The site on small ribosomal subunit protein bS20 poses a mixed chemical problem: its helices expose nonpolar side chains among lysines, arginines and glutamates, so a binder must cover greasy surface while accommodating charges of both signs. The binder here is a nanobody. Every structure and binding effect described is predicted by computation, not measured.

Target sequence: MANNNSAKKRIQIAERNRIQNRTYKSAMRTLMKRCFEACGAYSEKPSEDAKKDIQNSMNDAFSKIDKAVKTGVLHRNTGANQKSRLTSVVKKTIEPVVK

Starting nanobody: QVQLQESGGGLVQAGGSLRLSCTTSGRTDSLVRMSWFRQAPGEEREFVGAIVVEFGITDYADSVKGRFTISRDNAKNTFYLQMNSLKTEDTAVYYCAAAPKAPWRSARLYPYWGQGTQVTVSS

Numbering is sequential along each chain, with no antibody scheme. At the start, the nanobody's CDR2 sets Phe55 against target Met32, Phe36, Arg85 and Leu86, with Val52 and Ile57 sharing that patch. Binder Glu54 and Asp59 form salt bridges with target Arg85 and Lys33, respectively, while CDR3 lies along target Glu37 to Glu44. Each trial edits the incumbent, the best nanobody so far, and is judged against it.

Trial 1 changes Pro100 to Ala in CDR3 and is predicted to leave stability about the same. Either residue only grazes target Lys92, so the proline ring seems to offer the interface little. The starting design remains the incumbent.

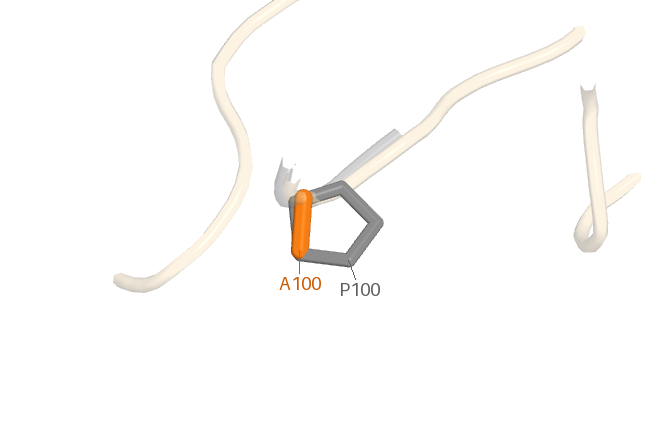
Pro100 to Ala, with no target residue near enough to draw; close-ups show old side chains in gray, new ones in orange and target residues in blue. Only one of the repeated predictions is pictured each time, with dashes for its possible hydrogen bonds; only those that persist from model to model count as bonds in the text.

Trial 2, Leu109 to Glu, is predicted to destabilize the complex. The leucine rests against target Ser43 and Glu44, whereas the variant cannot be placed reliably. Losing that packing and bringing a carboxylate near Glu44, with nothing to compensate, may be the cost. The edit is dropped.

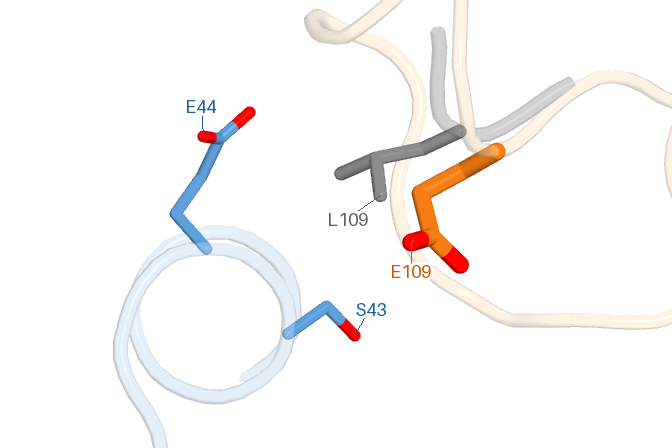
Leu109 to Glu, beside target Ser43 and Glu44.

Trial 3 combines Phe55 to Arg with Pro103 to Asn, and the pair is predicted to destabilize the complex greatly. Phe55 sits in the largely nonpolar patch around target Met32 and Phe36, while Pro103 only brushes target Gly40 and Ser43. No dependable pose emerges. A charge in that patch is the likelier culprit, but the edits are not separated, and both are discarded.

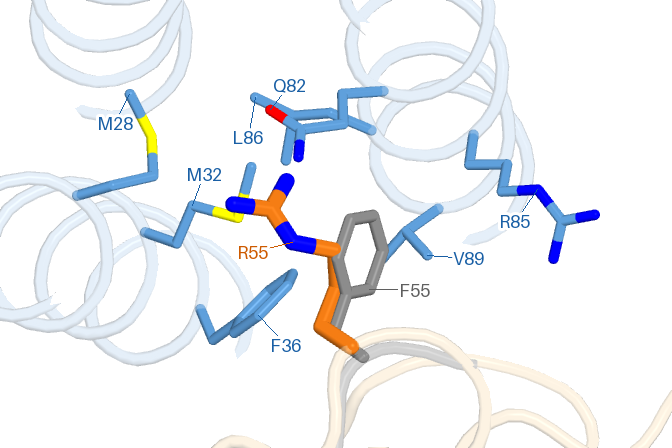
Phe55 to Arg, laid onto the earlier pose, among target Met32, Phe36, Arg85 and Leu86.

In trial 4, Pro103 to Gln and Trp104 to Lys make no appreciable difference to predicted stability. Position 103 stays marginal. The tryptophan lies against target Glu37 and Gly40, and the lysine against Gly40, Ala41 and Glu44. Binder Lys101 gains contact with target Thr93, but binder Asp59 loses its salt bridge to Lys33. These shifts may cancel, and the incumbent stands.

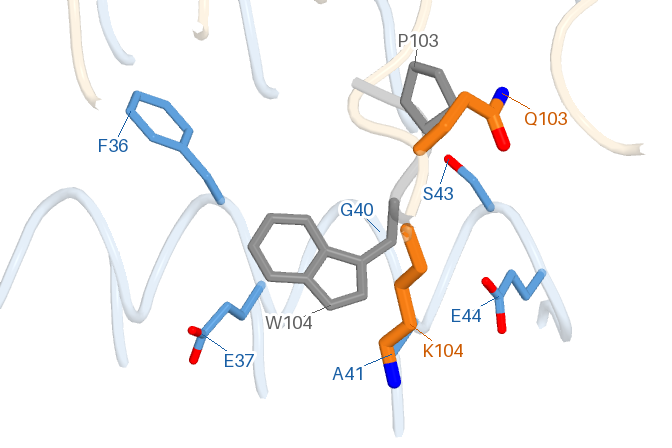
Trp104 to Lys and Pro103 to Gln, with target Glu37, Gly40, Ala41, Ser43 and Glu44.

Trial 5, Asp59 to Glu, is predicted to be roughly neutral. The longer side chain gives up the salt bridge to target Lys33 and approaches the like charge of target Glu37. Both changes look unfavorable, so the contacts do not explain the tolerance. Asp59 stays.

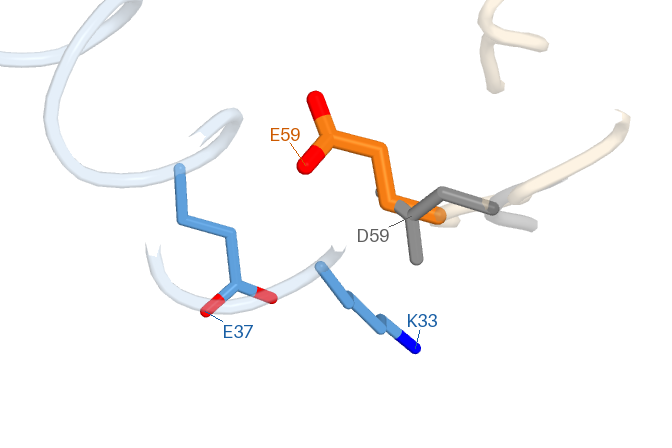
Asp59 to Glu, near target Lys33 and Glu37.

Trial 6 takes Ser30 to Gln in CDR1, and predicted stability hardly moves. Despite its longer reach, glutamine only skims target Lys92, as serine does. The edit is not kept.

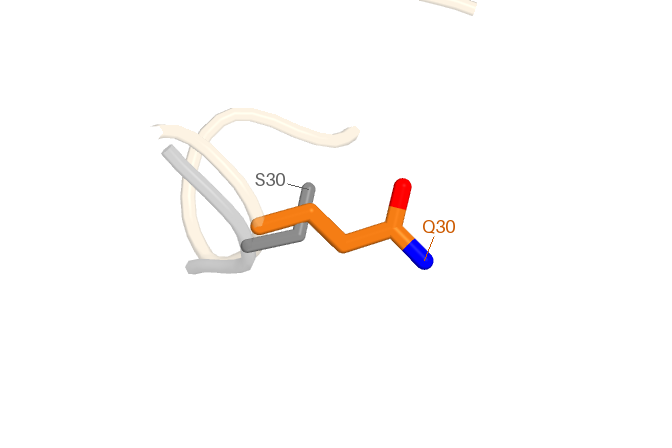
Ser30 to Gln, with no target residue close enough to show.

Trial 7, Ser106 to Asn with Leu109 to Asn, is predicted to destabilize the complex. Ser106 scarcely meets target Glu44, whereas both asparagines hydrogen-bond to it, and binder Val32 and Lys101 gain contacts with target Lys92 and Thr93. However, the leucine's packing against Ser43 and Glu44 is gone. Exposed hydrogen bonds compete with water and may not repay that loss. Neither edit is retained.

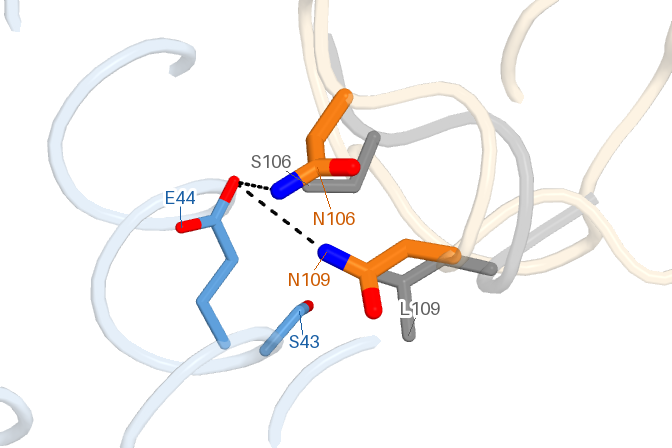
Leu109 to Asn and Ser106 to Asn, with target Ser43 and Glu44.

Trial 8 pairs Lys101 to Tyr with Leu109 to Glu and is predicted to stabilize the complex greatly. Where the lysine only skirts the target's C-terminal stretch, the tyrosine lies against Thr93, Pro96 and Lys99. Glu109 trades the leucine's packing for a hydrogen bond to target Ser43 and a salt bridge to target Lys99. Binder Ala102 adds a backbone hydrogen bond to Thr93, and binder Pro111 meets target Val98.

Because Glu109 alone is unfavorable in trial 2, the gain appears to depend on the edit at 101. The ring plausibly gives the target's tail a surface to settle on, bringing Lys99 within the glutamate's reach. Both edits pass into the new incumbent.

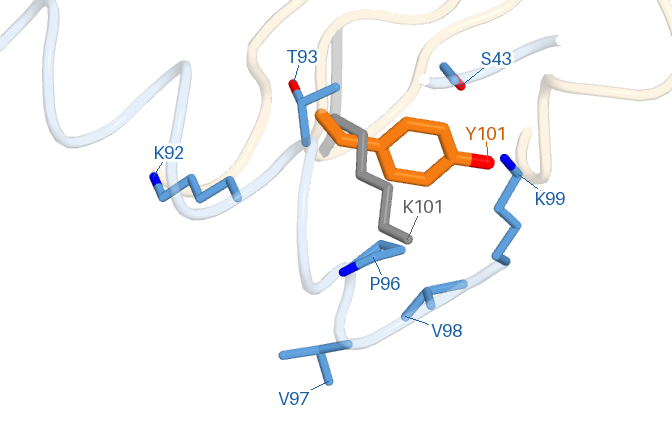
Lys101 to Tyr, with target Lys92, Thr93, Pro96, Val98 and Lys99.

In trial 9, Ile57 to Arg and Asp59 to Tyr are predicted to destabilize the complex severely. In the incumbent, Ile57 nestles among target Arg29, Met32, Lys33 and Phe36, while Asp59 now hardly reaches Lys33. The variant has no trustworthy pose. Arginine probably suits neither the nonpolar surface nor its positive rim, though the tyrosine may share the blame. Both are dropped.

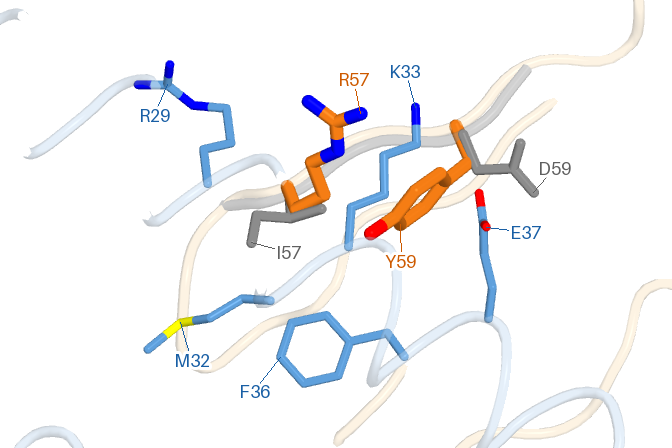
Ile57 to Arg and Asp59 to Tyr, laid onto the earlier pose, with target Arg29, Met32, Lys33, Phe36 and Glu37.

Trial 10, Trp104 to Gly, is predicted to stabilize the complex. The indole's packing against target Glu37 and Gly40 dwindles to a faint touch on Gly40, and binder Glu109 now lies near the like charge of target Glu44. These contacts do not explain the gain, although glycine might let CDR3 adopt a less strained shape. Gly104 joins the incumbent.

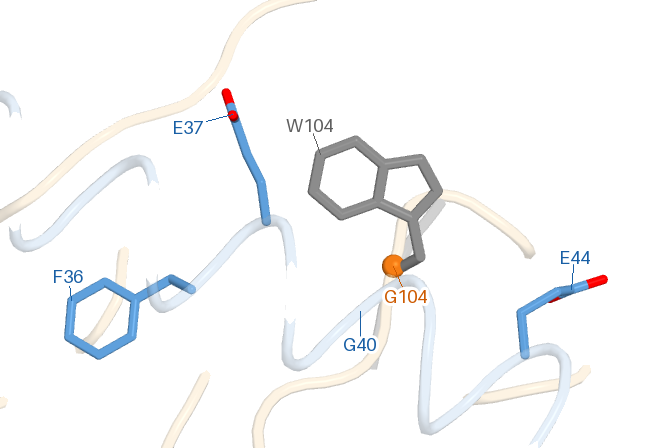
Trp104 to Gly, with target Phe36, Glu37, Gly40 and Glu44.

Trial 11 changes Phe55 to Ser, and the prediction is a large destabilization. Serine is too small and polar to replace a ring spanning target Met32, Phe36, Arg85 and Leu86, and the variant finds no reliable placement. This single edit isolates the importance of Phe55, which stays, and supports the suspicion from trial 3.

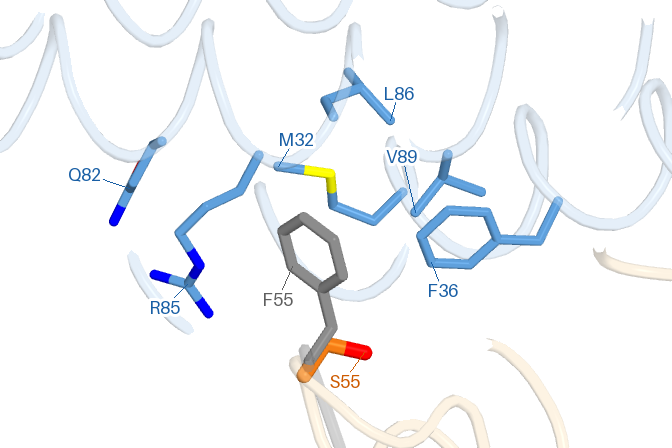
Phe55 to Ser, among target Met32, Phe36, Arg85 and Leu86.

Trial 12, Asp59 to Glu with Tyr101 to Arg, is predicted to destabilize the complex sharply. Position 59 goes from slight contact to none that persists. Arginine lies along target Lys92 and Thr93 and hydrogen-bonds to the target backbone, but lacks the tyrosine's packing against Pro96 and Lys99. The salt bridges of binder Arg108 and Glu109 disappear, as does the Ala102 hydrogen bond. Since Glu59 is tolerated in trial 5, albeit in the starting design, suspicion falls on Arg101. The incumbent holds.

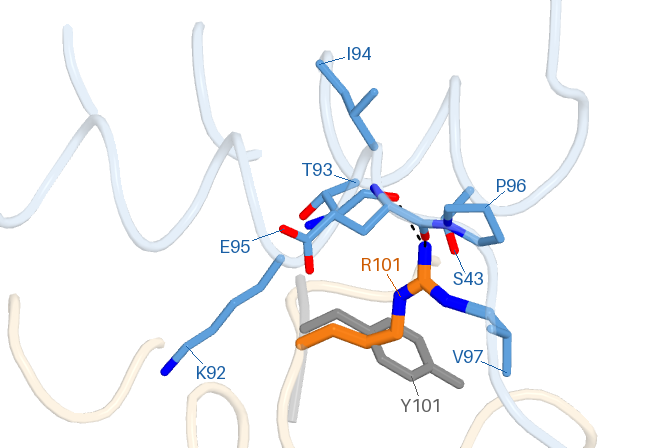
Tyr101 to Arg, with target Lys92, Thr93, Glu95 and Pro96.

Trial 13 makes Pro100 to Tyr and Tyr101 to Gln, which together are predicted to destabilize the complex greatly. Tyr100 remains peripheral, like the proline, and Gln101 merely grazes target Lys92 and Pro96. Binder Ala102 switches its hydrogen bond from target Thr93 to Ser43, while binder Arg108 and Glu109 lose their links to Glu44 and Ser43. A ring one position earlier apparently cannot stand in for the one at 101, and neither edit is kept.

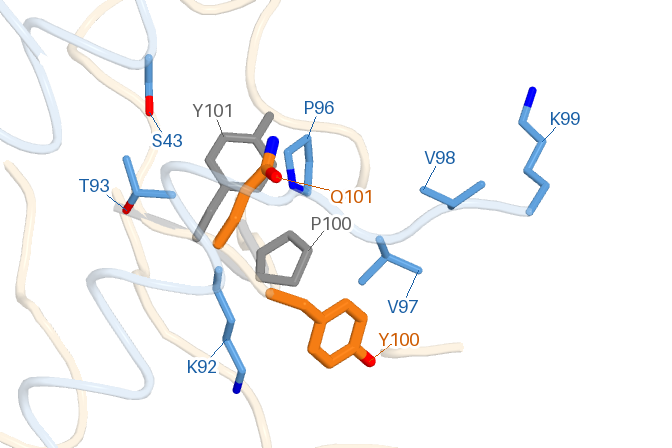
Tyr101 to Gln and Pro100 to Tyr, with target Lys92, Thr93, Pro96, Val98 and Lys99.

In trial 14, Val52 to Tyr leaves predicted stability essentially unchanged. Both side chains lean on target Phe36. Binder Glu54 and Phe55 pick up contacts with target Val89 and Gln82, without evident benefit. Valine seems sufficient and stays.

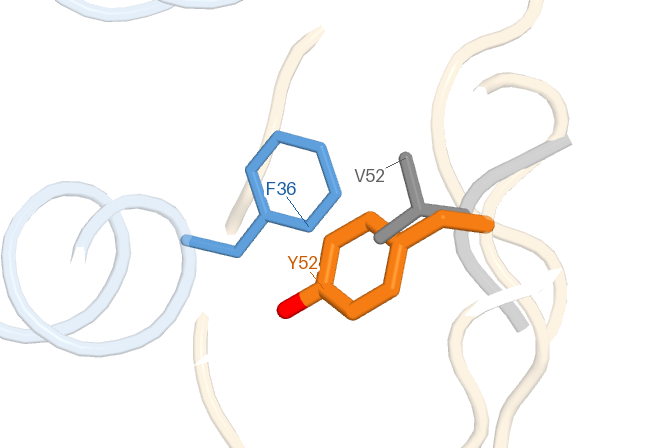
Val52 to Tyr, beside target Phe36.

Trial 15, Arg108 to Lys with Glu109 to Lys, is predicted neither to stabilize nor to destabilize the complex appreciably. The salt bridges to target Glu44 and Lys99 vanish, and Lys108 has no lasting contact. Lys109 instead lies against target Ser43 and Glu44 and hydrogen-bonds to the Ser43 backbone, while binder Pro100 and Tyr101 gain packing against target Val98 and Lys92. The new contacts may offset the lost bridges. The incumbent is unchanged.

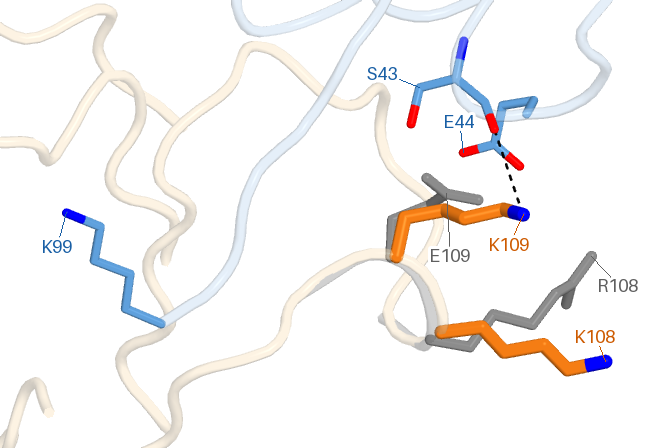
Glu109 to Lys and Arg108 to Lys, with target Ser43, Glu44 and Lys99.

Trial 16, Tyr101 to Phe, gives about the same predicted stability. Phenylalanine keeps the packing against target Thr93, Pro96 and Lys99 and adds Lys92, suggesting that the ring matters and the hydroxyl is dispensable. Tyr101 stays.

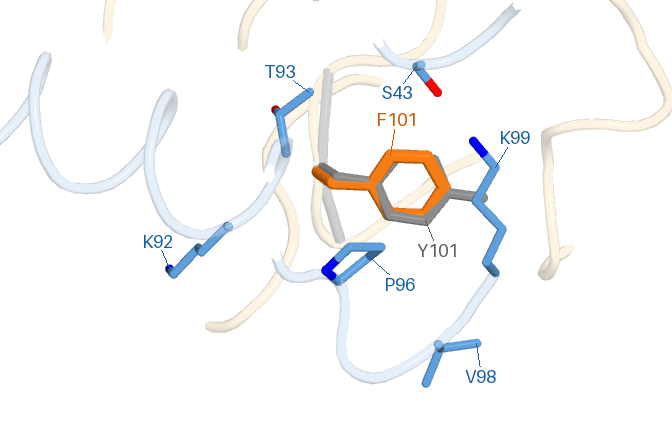
Tyr101 to Phe, with target Lys92, Thr93, Pro96 and Lys99.

The best design overall is the incumbent from trial 10, carrying Lys101 to Tyr, Trp104 to Gly and Leu109 to Glu. It is predicted to form a far more stable complex than the starting nanobody, and its interface is modelled with confidence.

Final sequence: QVQLQESGGGLVQAGGSLRLSCTTSGRTDSLVRMSWFRQAPGEEREFVGAIVVEFGITDYADSVKGRFTISRDNAKNTFYLQMNSLKTEDTAVYYCAAAPYAPGRSAREYPYWGQGTQVTVSS

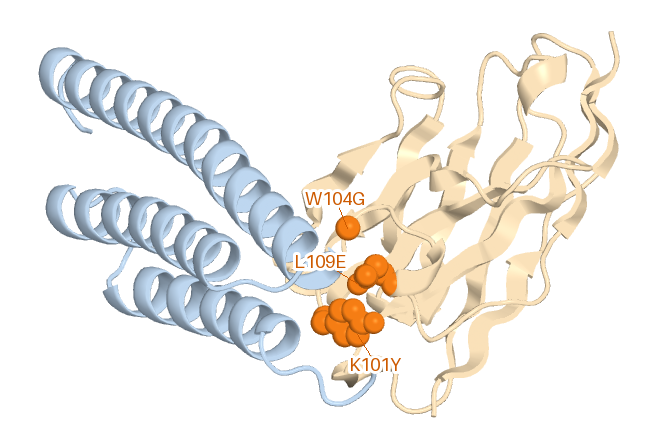
The whole final complex, with the target in pale blue, the binder in pale orange and side chains that differ from the start as orange spheres.

The predictions favor a binder with two hydrophobic anchors. In CDR2, Phe55 covers the patch formed by target Met32, Phe36, Arg85 and Leu86, supported by nonpolar Ile57 and by valine or tyrosine at 52. In CDR3, an aromatic ring at 101, tyrosine or phenylalanine, lies against target Thr93, Pro96 and Lys99, with the backbone of binder Ala102 bonded to Thr93. In that setting, glycine is preferred to tryptophan at binder position 104.

The surrounding charge pairs look more negotiable. Binder Glu54, Arg108 and Glu109 pair with target Arg85, Glu44 and Lys99, yet lysines at 108 and 109 together serve about as well. The predictions argue against Glu109 without the ring at 101, and against a small polar residue at 55. On the evidence of paired edits, they also disfavor arginine at 55, 57 or 101, glutamine at 101, and asparagines at 106 and 109, even where the replacement offers new hydrogen bonds.